# Antibody Fv swaps against a Rho termination factor-like protein

The starting Fv covered a mostly helical surface on a Rho termination factor-like protein from Phyllobacteriaceae. There, leucine, valine, alanine and methionine side chains lay among acidic residues, next to a short C-terminal tail. All structures and binding effects described here came from computation, not measurement.

Target sequence: MKVTNISKALQGVNGKSGRVFIRPGDTKEVEFDDVGLNQAKRLTKLLSIEKGDAGAAPEGGGVKTAAEVLAMADNSDIPFMSFKSAASKLLGERTPAKKDEIVTALMELATNP

Starting design: VH: QVQLQQSGPELVRPGVSVKISCKGSGYTSRLSLIHWVKQSHAKSLEWIGVFNMYDGKINYNQKFKGRATMTVDKSSSTAYMELARLTSEDSAIYYCARFDVDTERAEAYWYWGQGTSVTVSS VL: DIVLTQSPASLAVSLGQRATISCRASESVLLNGKSQLNWFQQKPGQPPKLLISAVSNLESGVPARFIGSGSGTDFSLNIHPVEEDDTAMYFCQQSTFFTMTFGGGTKLEIK

Co-folded model of the target and the binder:
Amino acid sequence: MKVTNISKALQGVNGKSGRVFIRPGDTKEVEFDDVGLNQAKRLTKLLSIEKGDAGAAPEGGGVKTAAEVLAMADNSDIPFMSFKSAASKLLGERTPAKKDEIVTALMELATNP
Amino acid sequence: QVQLQQSGPELVRPGVSVKISCKGSGYTSRLSLIHWVKQSHAKSLEWIGVFNMYDGKINYNQKFKGRATMTVDKSSSTAYMELARLTSEDSAIYYCARFDVDTERAEAYWYWGQGTSVTVSS
Amino acid sequence: DIVLTQSPASLAVSLGQRATISCRASESVLLNGKSQLNWFQQKPGQPPKLLISAVSNLESGVPARFIGSGSGTDFSLNIHPVEEDDTAMYFCQQSTFFTMTFGGGTKLEIK
Repeated sequence: MKVTNISKALQGVNGKSGRVFIRPGDTKEVEFDDVGLNQAKRLTKLLSIEKGDAGAAPEGGGVKTAAEVLAMADNSDIPFMSFKSAASKLLGERTPAKKDEIVTALMELATNP
Repeated sequence: QVQLQQSGPELVRPGVSVKISCKGSGYTSRLSLIHWVKQSHAKSLEWIGVFNMYDGKINYNQKFKGRATMTVDKSSSTAYMELARLTSEDSAIYYCARFDVDTERAEAYWYWGQGTSVTVSS
Repeated sequence: DIVLTQSPASLAVSLGQRATISCRASESVLLNGKSQLNWFQQKPGQPPKLLISAVSNLESGVPARFIGSGSGTDFSLNIHPVEEDDTAMYFCQQSTFFTMTFGGGTKLEIK
């Protein structure tokens, strides 16, 4: 199960192997028994719990390459804000506001695949 | 496989210009960069500049700014680099290199031309 | 401007032995947790060819005997075992948003 702390404070959940602490905005993989899962489910305003959904870890894993993000720009089914969010994970604080400028920045980044 | 075909060898006098062509397939991709690179007979590589096919912007190495002019003719899929006021120090092999982003495969590729020899002789 | 300093300028290695080529950057080439340092091979009479991207990622079709490593400002290319076909110039290279920078090159010869 993937557990994301959507609150502004440190949260703890009871996994099979012990208590797991999750920092604000972080996602961790937690194995639950039935009791631990039920306890975690009661905290729906503080935690987001997903199973089998391949949601990417925010900062550490599943980051798309520059070429993969550029492919999103050509896909009309993908909203601009989804494209910009993916781009900002690669470009950081330098992420431009305009689509064309984001594309140019990603092209330069992609030269180092 | 894409290949870039550059124009043939040039033997020129000092003070003139040379214009090198680089013809390739696939200039239909909007997400392409065209680089030009100089390789002297000391084998060192020196970047001349880049033409961004997406936004039409050009960035030159400061050493070549004002002497190098990069253009693209999209109808013929041909890139050009013109170098003015040649001296013996400009005798070199000049490469075009194309960087393409293939959005269908989500991959990026480099393609290099075969090089164009320029000899500046008195 | 980032300066890339390669050493040695020339290297002669016996078949089957190890070749080591160093590249030092004048400042950090780190972007989003990845060092933007590449290795190119240029065989005689051919244009340069990308071997390794982002320090250690082998390009398609490149043999596993090519090993890139390093961090911070110090990087290396190791070739082991060296084969006859490895006679070439080797360049480290980095790209920033608007420029390309190459090392001075290392000529590898097989004894």

Numbering is sequential along each chain, not by an antibody scheme. Binder residues are marked VH or VL, and unmarked residues belong to the target.

## VH threonine 103 to methionine and alanine 106 to phenylalanine; VL asparagine 38 to valine and phenylalanine 98 to asparagine

VH Thr103 and VL Asn38 had hydrogen-bonded to Asp74 and Asn112 respectively, while VH Ala106 touched Glu68 and VL Phe98 touched Glu108. The bottom line was poorer predicted binding. No reliable pose emerged, though removing two hydrogen-bonding side chains may have contributed.

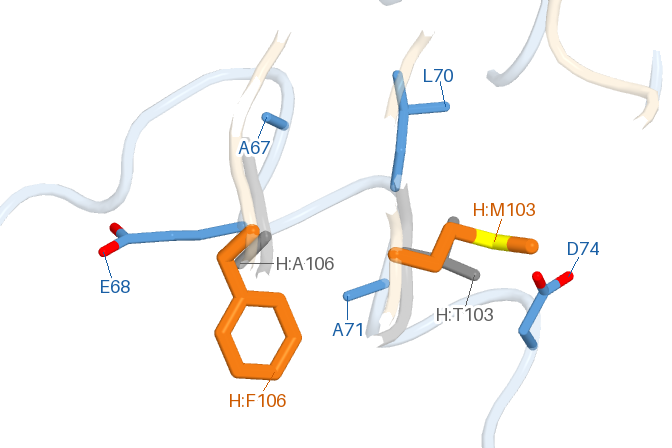
VH alanine 106 to phenylalanine and threonine 103 to methionine near Glu68 and Asp74, with old side chains gray, new ones orange and target residues blue. In every panel, a dashed line is a polar contact in that particular model; a bond that most other predictions lack is treated as absent in the text.

## VH tyrosine 54 to leucine and phenylalanine 99 to aspartate

VH Tyr54 had hydrogen-bonded to Asp100 and covered Val103 and Met107; VH Phe99 had rested on Ala110 and Thr111. The pair was predicted to be detrimental to binding. The variant could not be placed confidently, but aspartate probably suited that uncharged patch poorly.

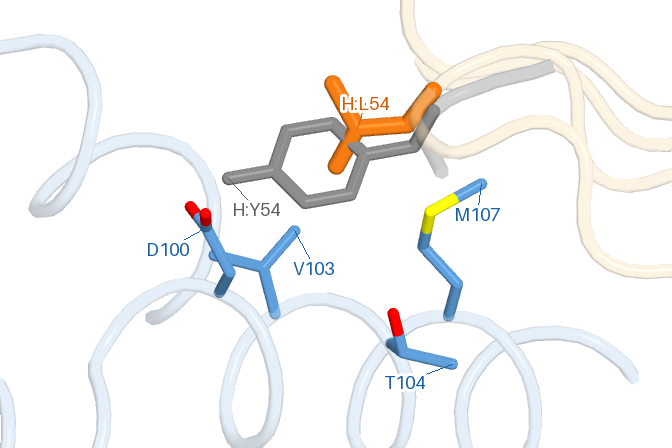
VH tyrosine 54 to leucine near Asp100, Val103 and Met107.

## VH glutamate 104 to leucine; VL glutamine 36 to phenylalanine

VH Glu104 had lacked a steady partner, and VL Gln36 had hydrogen-bonded to Asn112. Modelled binding improved, making this the best design so far.

VL Phe36 lay against Leu109 and Asn112. VH Leu104 reached Leu37 and made a backbone hydrogen bond to Lys41, while neighbouring VH Arg105 gained contacts with Met1 and Phe32 and a salt bridge to Asp34. Either swap could have helped by burying nonpolar surface.

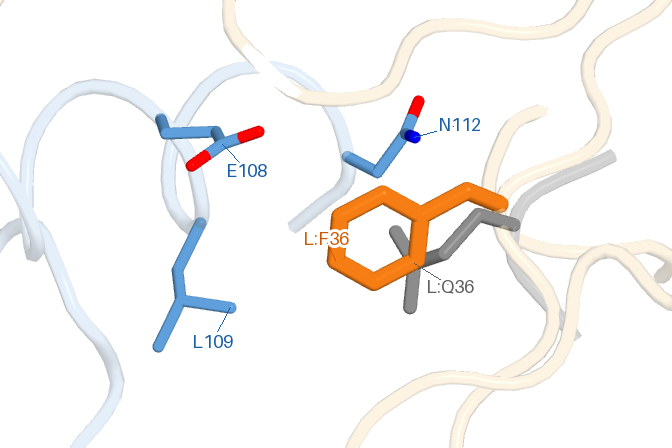
VL glutamine 36 to phenylalanine near Leu109 and Asn112.

## VL asparagine 32 to tyrosine

VL Asn32 had only grazed Leu90, Leu91 and Leu109. The computed interaction gained strength, and the swap was kept. Tyrosine pressed against Leu91, Glu108 and Leu109 and hydrogen-bonded to Glu108. Its ring probably filled space that asparagine could not span.

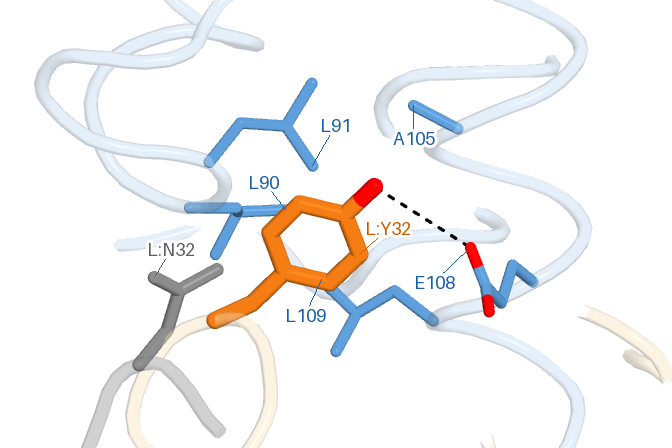
VL asparagine 32 to tyrosine near Leu91, Glu108 and Leu109.

## VH asparagine 52 to leucine, tyrosine 54 to asparagine and leucine 104 to isoleucine; VL phenylalanine 98 to tyrosine

VH Asn52 had brushed Thr104 and Met107, which VL Phe98 covered along with Glu108. VH Tyr54 had held Asp100, and VH Leu104 had held Leu37. The swaps left a weaker predicted binder. VH Asn54 bonded to Thr104 but gave up the ring's contacts, and VH Ile104 disengaged. These losses apparently outweighed the new hydrogen bonds from VL Tyr98.

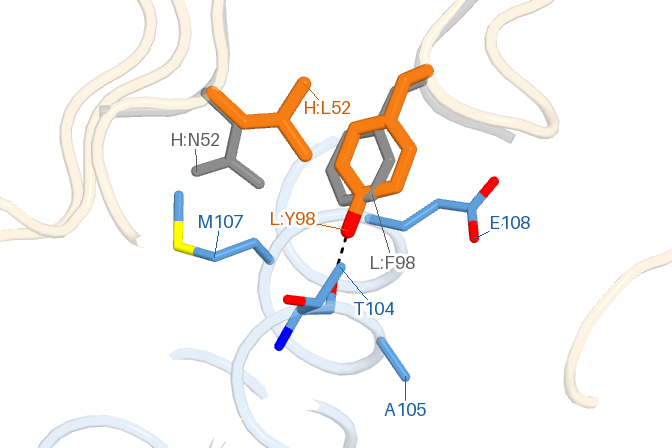
VL phenylalanine 98 to tyrosine and VH asparagine 52 to leucine near Thr104 and Glu108.

## VL phenylalanine 36 to alanine and threonine 96 to isoleucine

VL Phe36 had covered Glu108, Leu109 and Asn112, while VL Thr96 skimmed Glu108. Predicted affinity was similar to that of the best design so far, which stayed unchanged. VL Ala36 retained only Asn112, and VL Ile96 remained peripheral, suggesting that the ring was dispensable here.

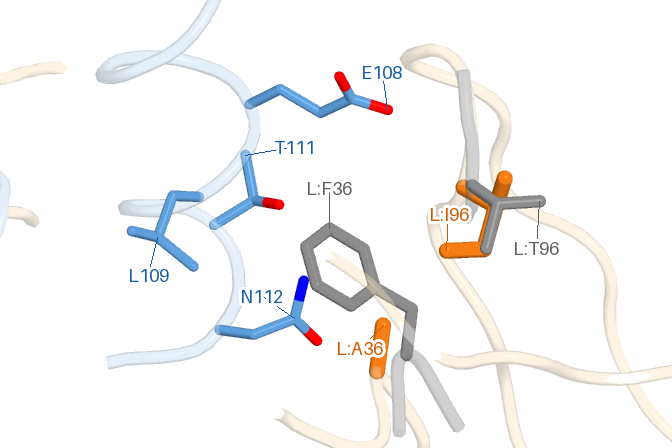
VL phenylalanine 36 to alanine and threonine 96 to isoleucine near Glu108 and Asn112.

## VH leucine 33 to glycine, tyrosine 54 to proline and leucine 104 to arginine; VL serine 95 to valine

VH Leu33 and VH Tyr54 had both touched Met107, VH Leu104 had met Leu37, and VL Ser95 had hydrogen-bonded to Asn112. The upshot was far poorer predicted binding. All these contacts faded or vanished, as did the VH Arg105 salt bridge. Losses at several sites probably added up.

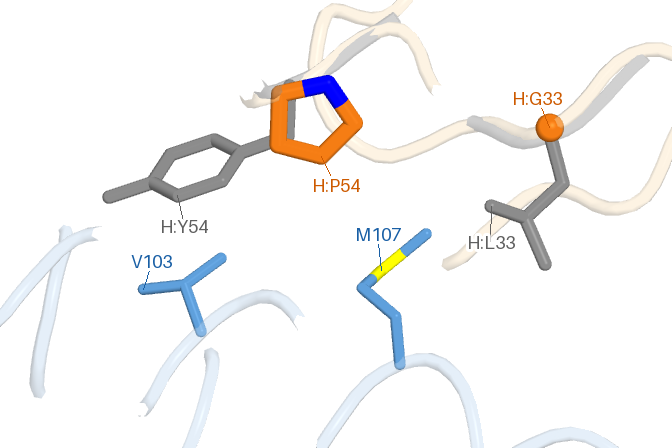
VH tyrosine 54 to proline and leucine 33 to glycine near Val103 and Met107.

## VL leucine 31 to lysine

VL Leu31 had leaned on Glu108. The swap was predicted to be neutral for binding and was not kept. Lysine preserved that contact and added a salt bridge, whose benefit may have been cancelled by the cost of stripping water from both charges.

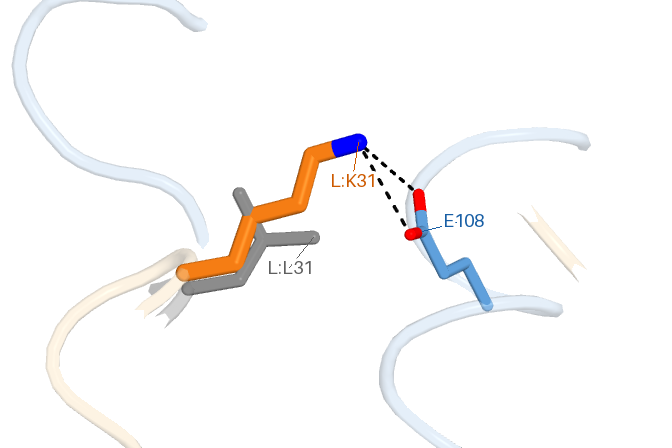
VL leucine 31 to lysine beside Glu108.

## VH phenylalanine 99 to lysine and leucine 104 to lysine

VH Phe99 had covered Ala110 and Thr111, and VH Leu104 had engaged Leu37 and Lys41. Modelled binding was reduced. VH Lys99 bonded to the Thr111 backbone but left Ala110, and VH Lys104 found no steady partner. Charged side chains seemed poor substitutes for nonpolar packing.

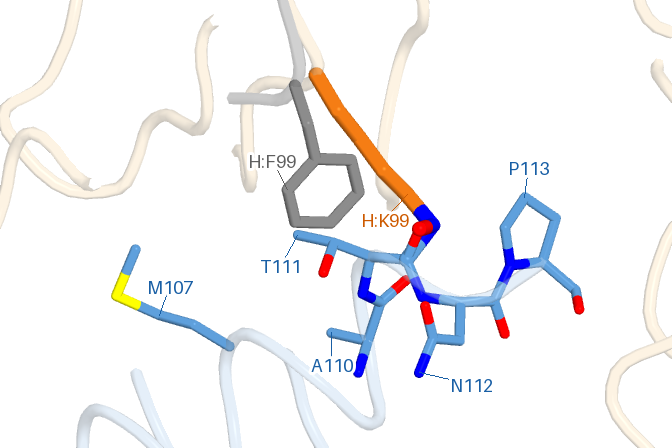
VH phenylalanine 99 to lysine near Ala110 and Thr111.

## VH leucine 33 to tyrosine and glutamate 107 to tyrosine; VL serine 53 to valine and serine 95 to glutamine

VH Leu33 had touched Met107, and VH Glu107 had touched Lys51. VL Ser53 had grazed the tail, where VL Ser95 bonded to Asn112. The computed interaction lost strength. VH Tyr33 bonded to the Glu108 backbone, VL Gln95 bonded to Thr111 and VL Val53 met Pro113. However, the VH loop lost contacts with Leu37, Lys41 and Lys51, which may have cost more.

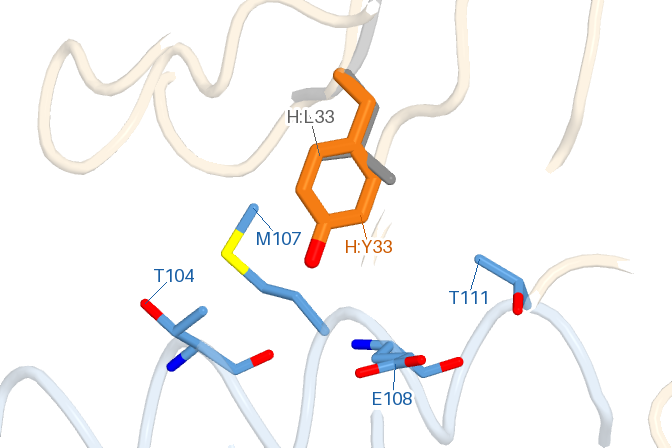
VH leucine 33 to tyrosine near Met107 and Glu108.

## VH leucine 33 to glutamine and aspartate 55 to asparagine; VL alanine 54 to leucine and phenylalanine 98 to valine

VH Leu33 and VL Phe98 had shared Met107, VH Asp55 had skimmed Thr104, and VL Ala54 had sat against Asn112. The swaps left a far weaker predicted binder. Without a trustworthy pose, reduced nonpolar cover of Met107 was only a possible cause.

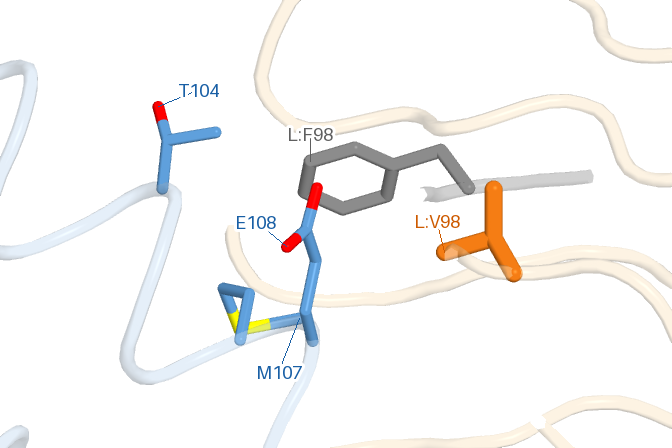
VL phenylalanine 98 to valine near Thr104, Met107 and Glu108.

## VH leucine 31 to tyrosine; VL phenylalanine 97 to glycine

VH Leu31 had touched Leu70 and Met107, while VL Phe97 bonded to Glu108 through its own backbone. Predicted affinity was higher, and both swaps were carried forward. VH Tyr31 kept the old contacts, added Val103 and hydrogen-bonded to Asp74; VL Gly97 preserved the backbone bond. Tyrosine suits a nonpolar patch with an acidic edge and was the likelier contributor, though it was not tested alone.

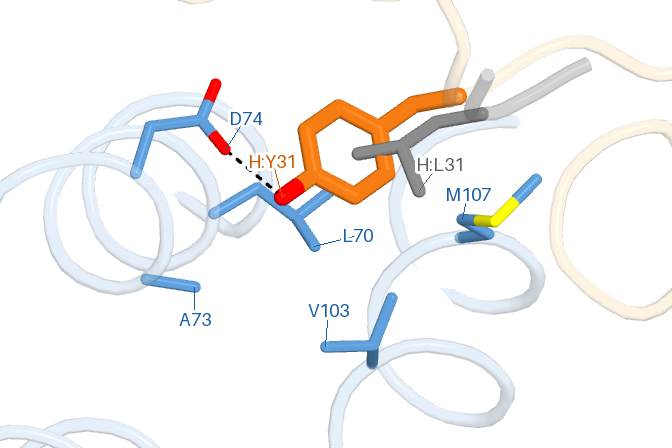
VH leucine 31 to tyrosine near Leu70, Asp74, Val103 and Met107.

## VH valine 101 to isoleucine; VL phenylalanine 98 to arginine

VH Val101 had rested on Ala67 and Leu70, and VL Phe98 on Thr104, Met107 and Glu108. The net result was poorer predicted binding. VH Ile101 added Met107 and Ala110, while VL Arg98 formed a salt bridge to Glu108 but abandoned Thr104 and Met107. The charge pair probably could not replace the ring's packing.

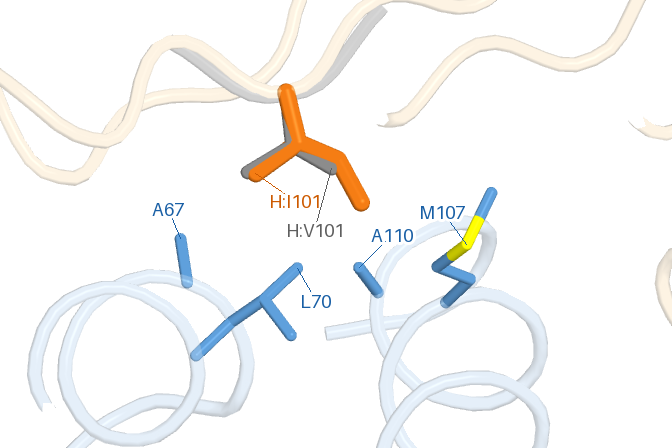
VH valine 101 to isoleucine near Ala67, Leu70, Met107 and Ala110.

## VH isoleucine 34 to threonine and alanine 108 to proline; VL serine 95 to asparagine and threonine 96 to isoleucine

VH Ile34 had made no steady contact, VH Ala108 had grazed Ala110, VL Ser95 had bonded to Asn112, and VL Thr96 had skimmed Glu108. The set was predicted to benefit binding and was kept. VH Pro108 settled against Pro113, and VL Asn95 hydrogen-bonded to both Thr111 and Asn112. The other two swaps added no contacts of their own, so a closer grip on the tail was the likely reason.

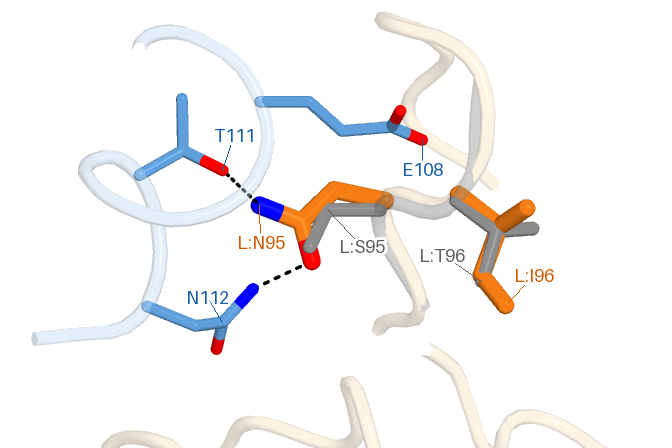
VL serine 95 to asparagine and threonine 96 to isoleucine near Glu108, Thr111 and Asn112.

## The resulting design and the target's preferences

That variant was the best overall, with far better predicted binding than the start. It carried Tyr31, Thr34, Leu104 and Pro108 in VH, and Tyr32, Phe36, Asn95, Ile96 and Gly97 in VL.

Final design: VH: QVQLQQSGPELVRPGVSVKISCKGSGYTSRYSLTHWVKQSHAKSLEWIGVFNMYDGKINYNQKFKGRATMTVDKSSSTAYMELARLTSEDSAIYYCARFDVDTLRAEPYWYWGQGTSVTVSS VL: DIVLTQSPASLAVSLGQRATISCRASESVLLYGKSFLNWFQQKPGQPPKLLISAVSNLESGVPARFIGSGSGTDFSLNIHPVEEDDTAMYFCQQNIGFTMTFGGGTKLEIK

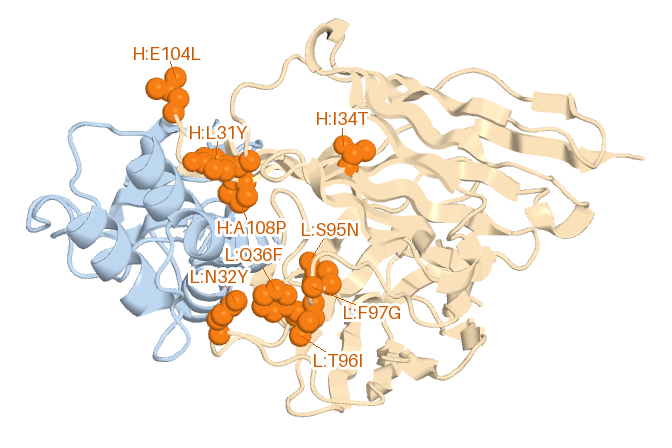
The final complex, with the target pale blue, the binder pale orange and side chains that differ from the start as orange spheres.

The predictions favored nonpolar cover around Met107 and Ala110, supplied by VH Leu33, VH Phe99 and VL Phe98. They favored tyrosine where nonpolar surface met acidic residues: VH Tyr31 by Asp74, VH Tyr54 by Asp100, and VL Tyr32 over Leu91 and Leu109, although its bond to Glu108 did not persist. The tail suited compact hydrogen-bonding partners, VL Asn38 and VL Asn95, with VH Pro108 against Pro113. Leucine was also favored at VH 104, though its contacts were absent from the final model.

Variants that shrank the Met107 cover or put charge in place of its nearby rings fared worse in the predictions, always alongside other swaps. Neither variant with a new salt bridge to Glu108 improved predicted binding, so the predictions favored keeping packing over trading it for charge.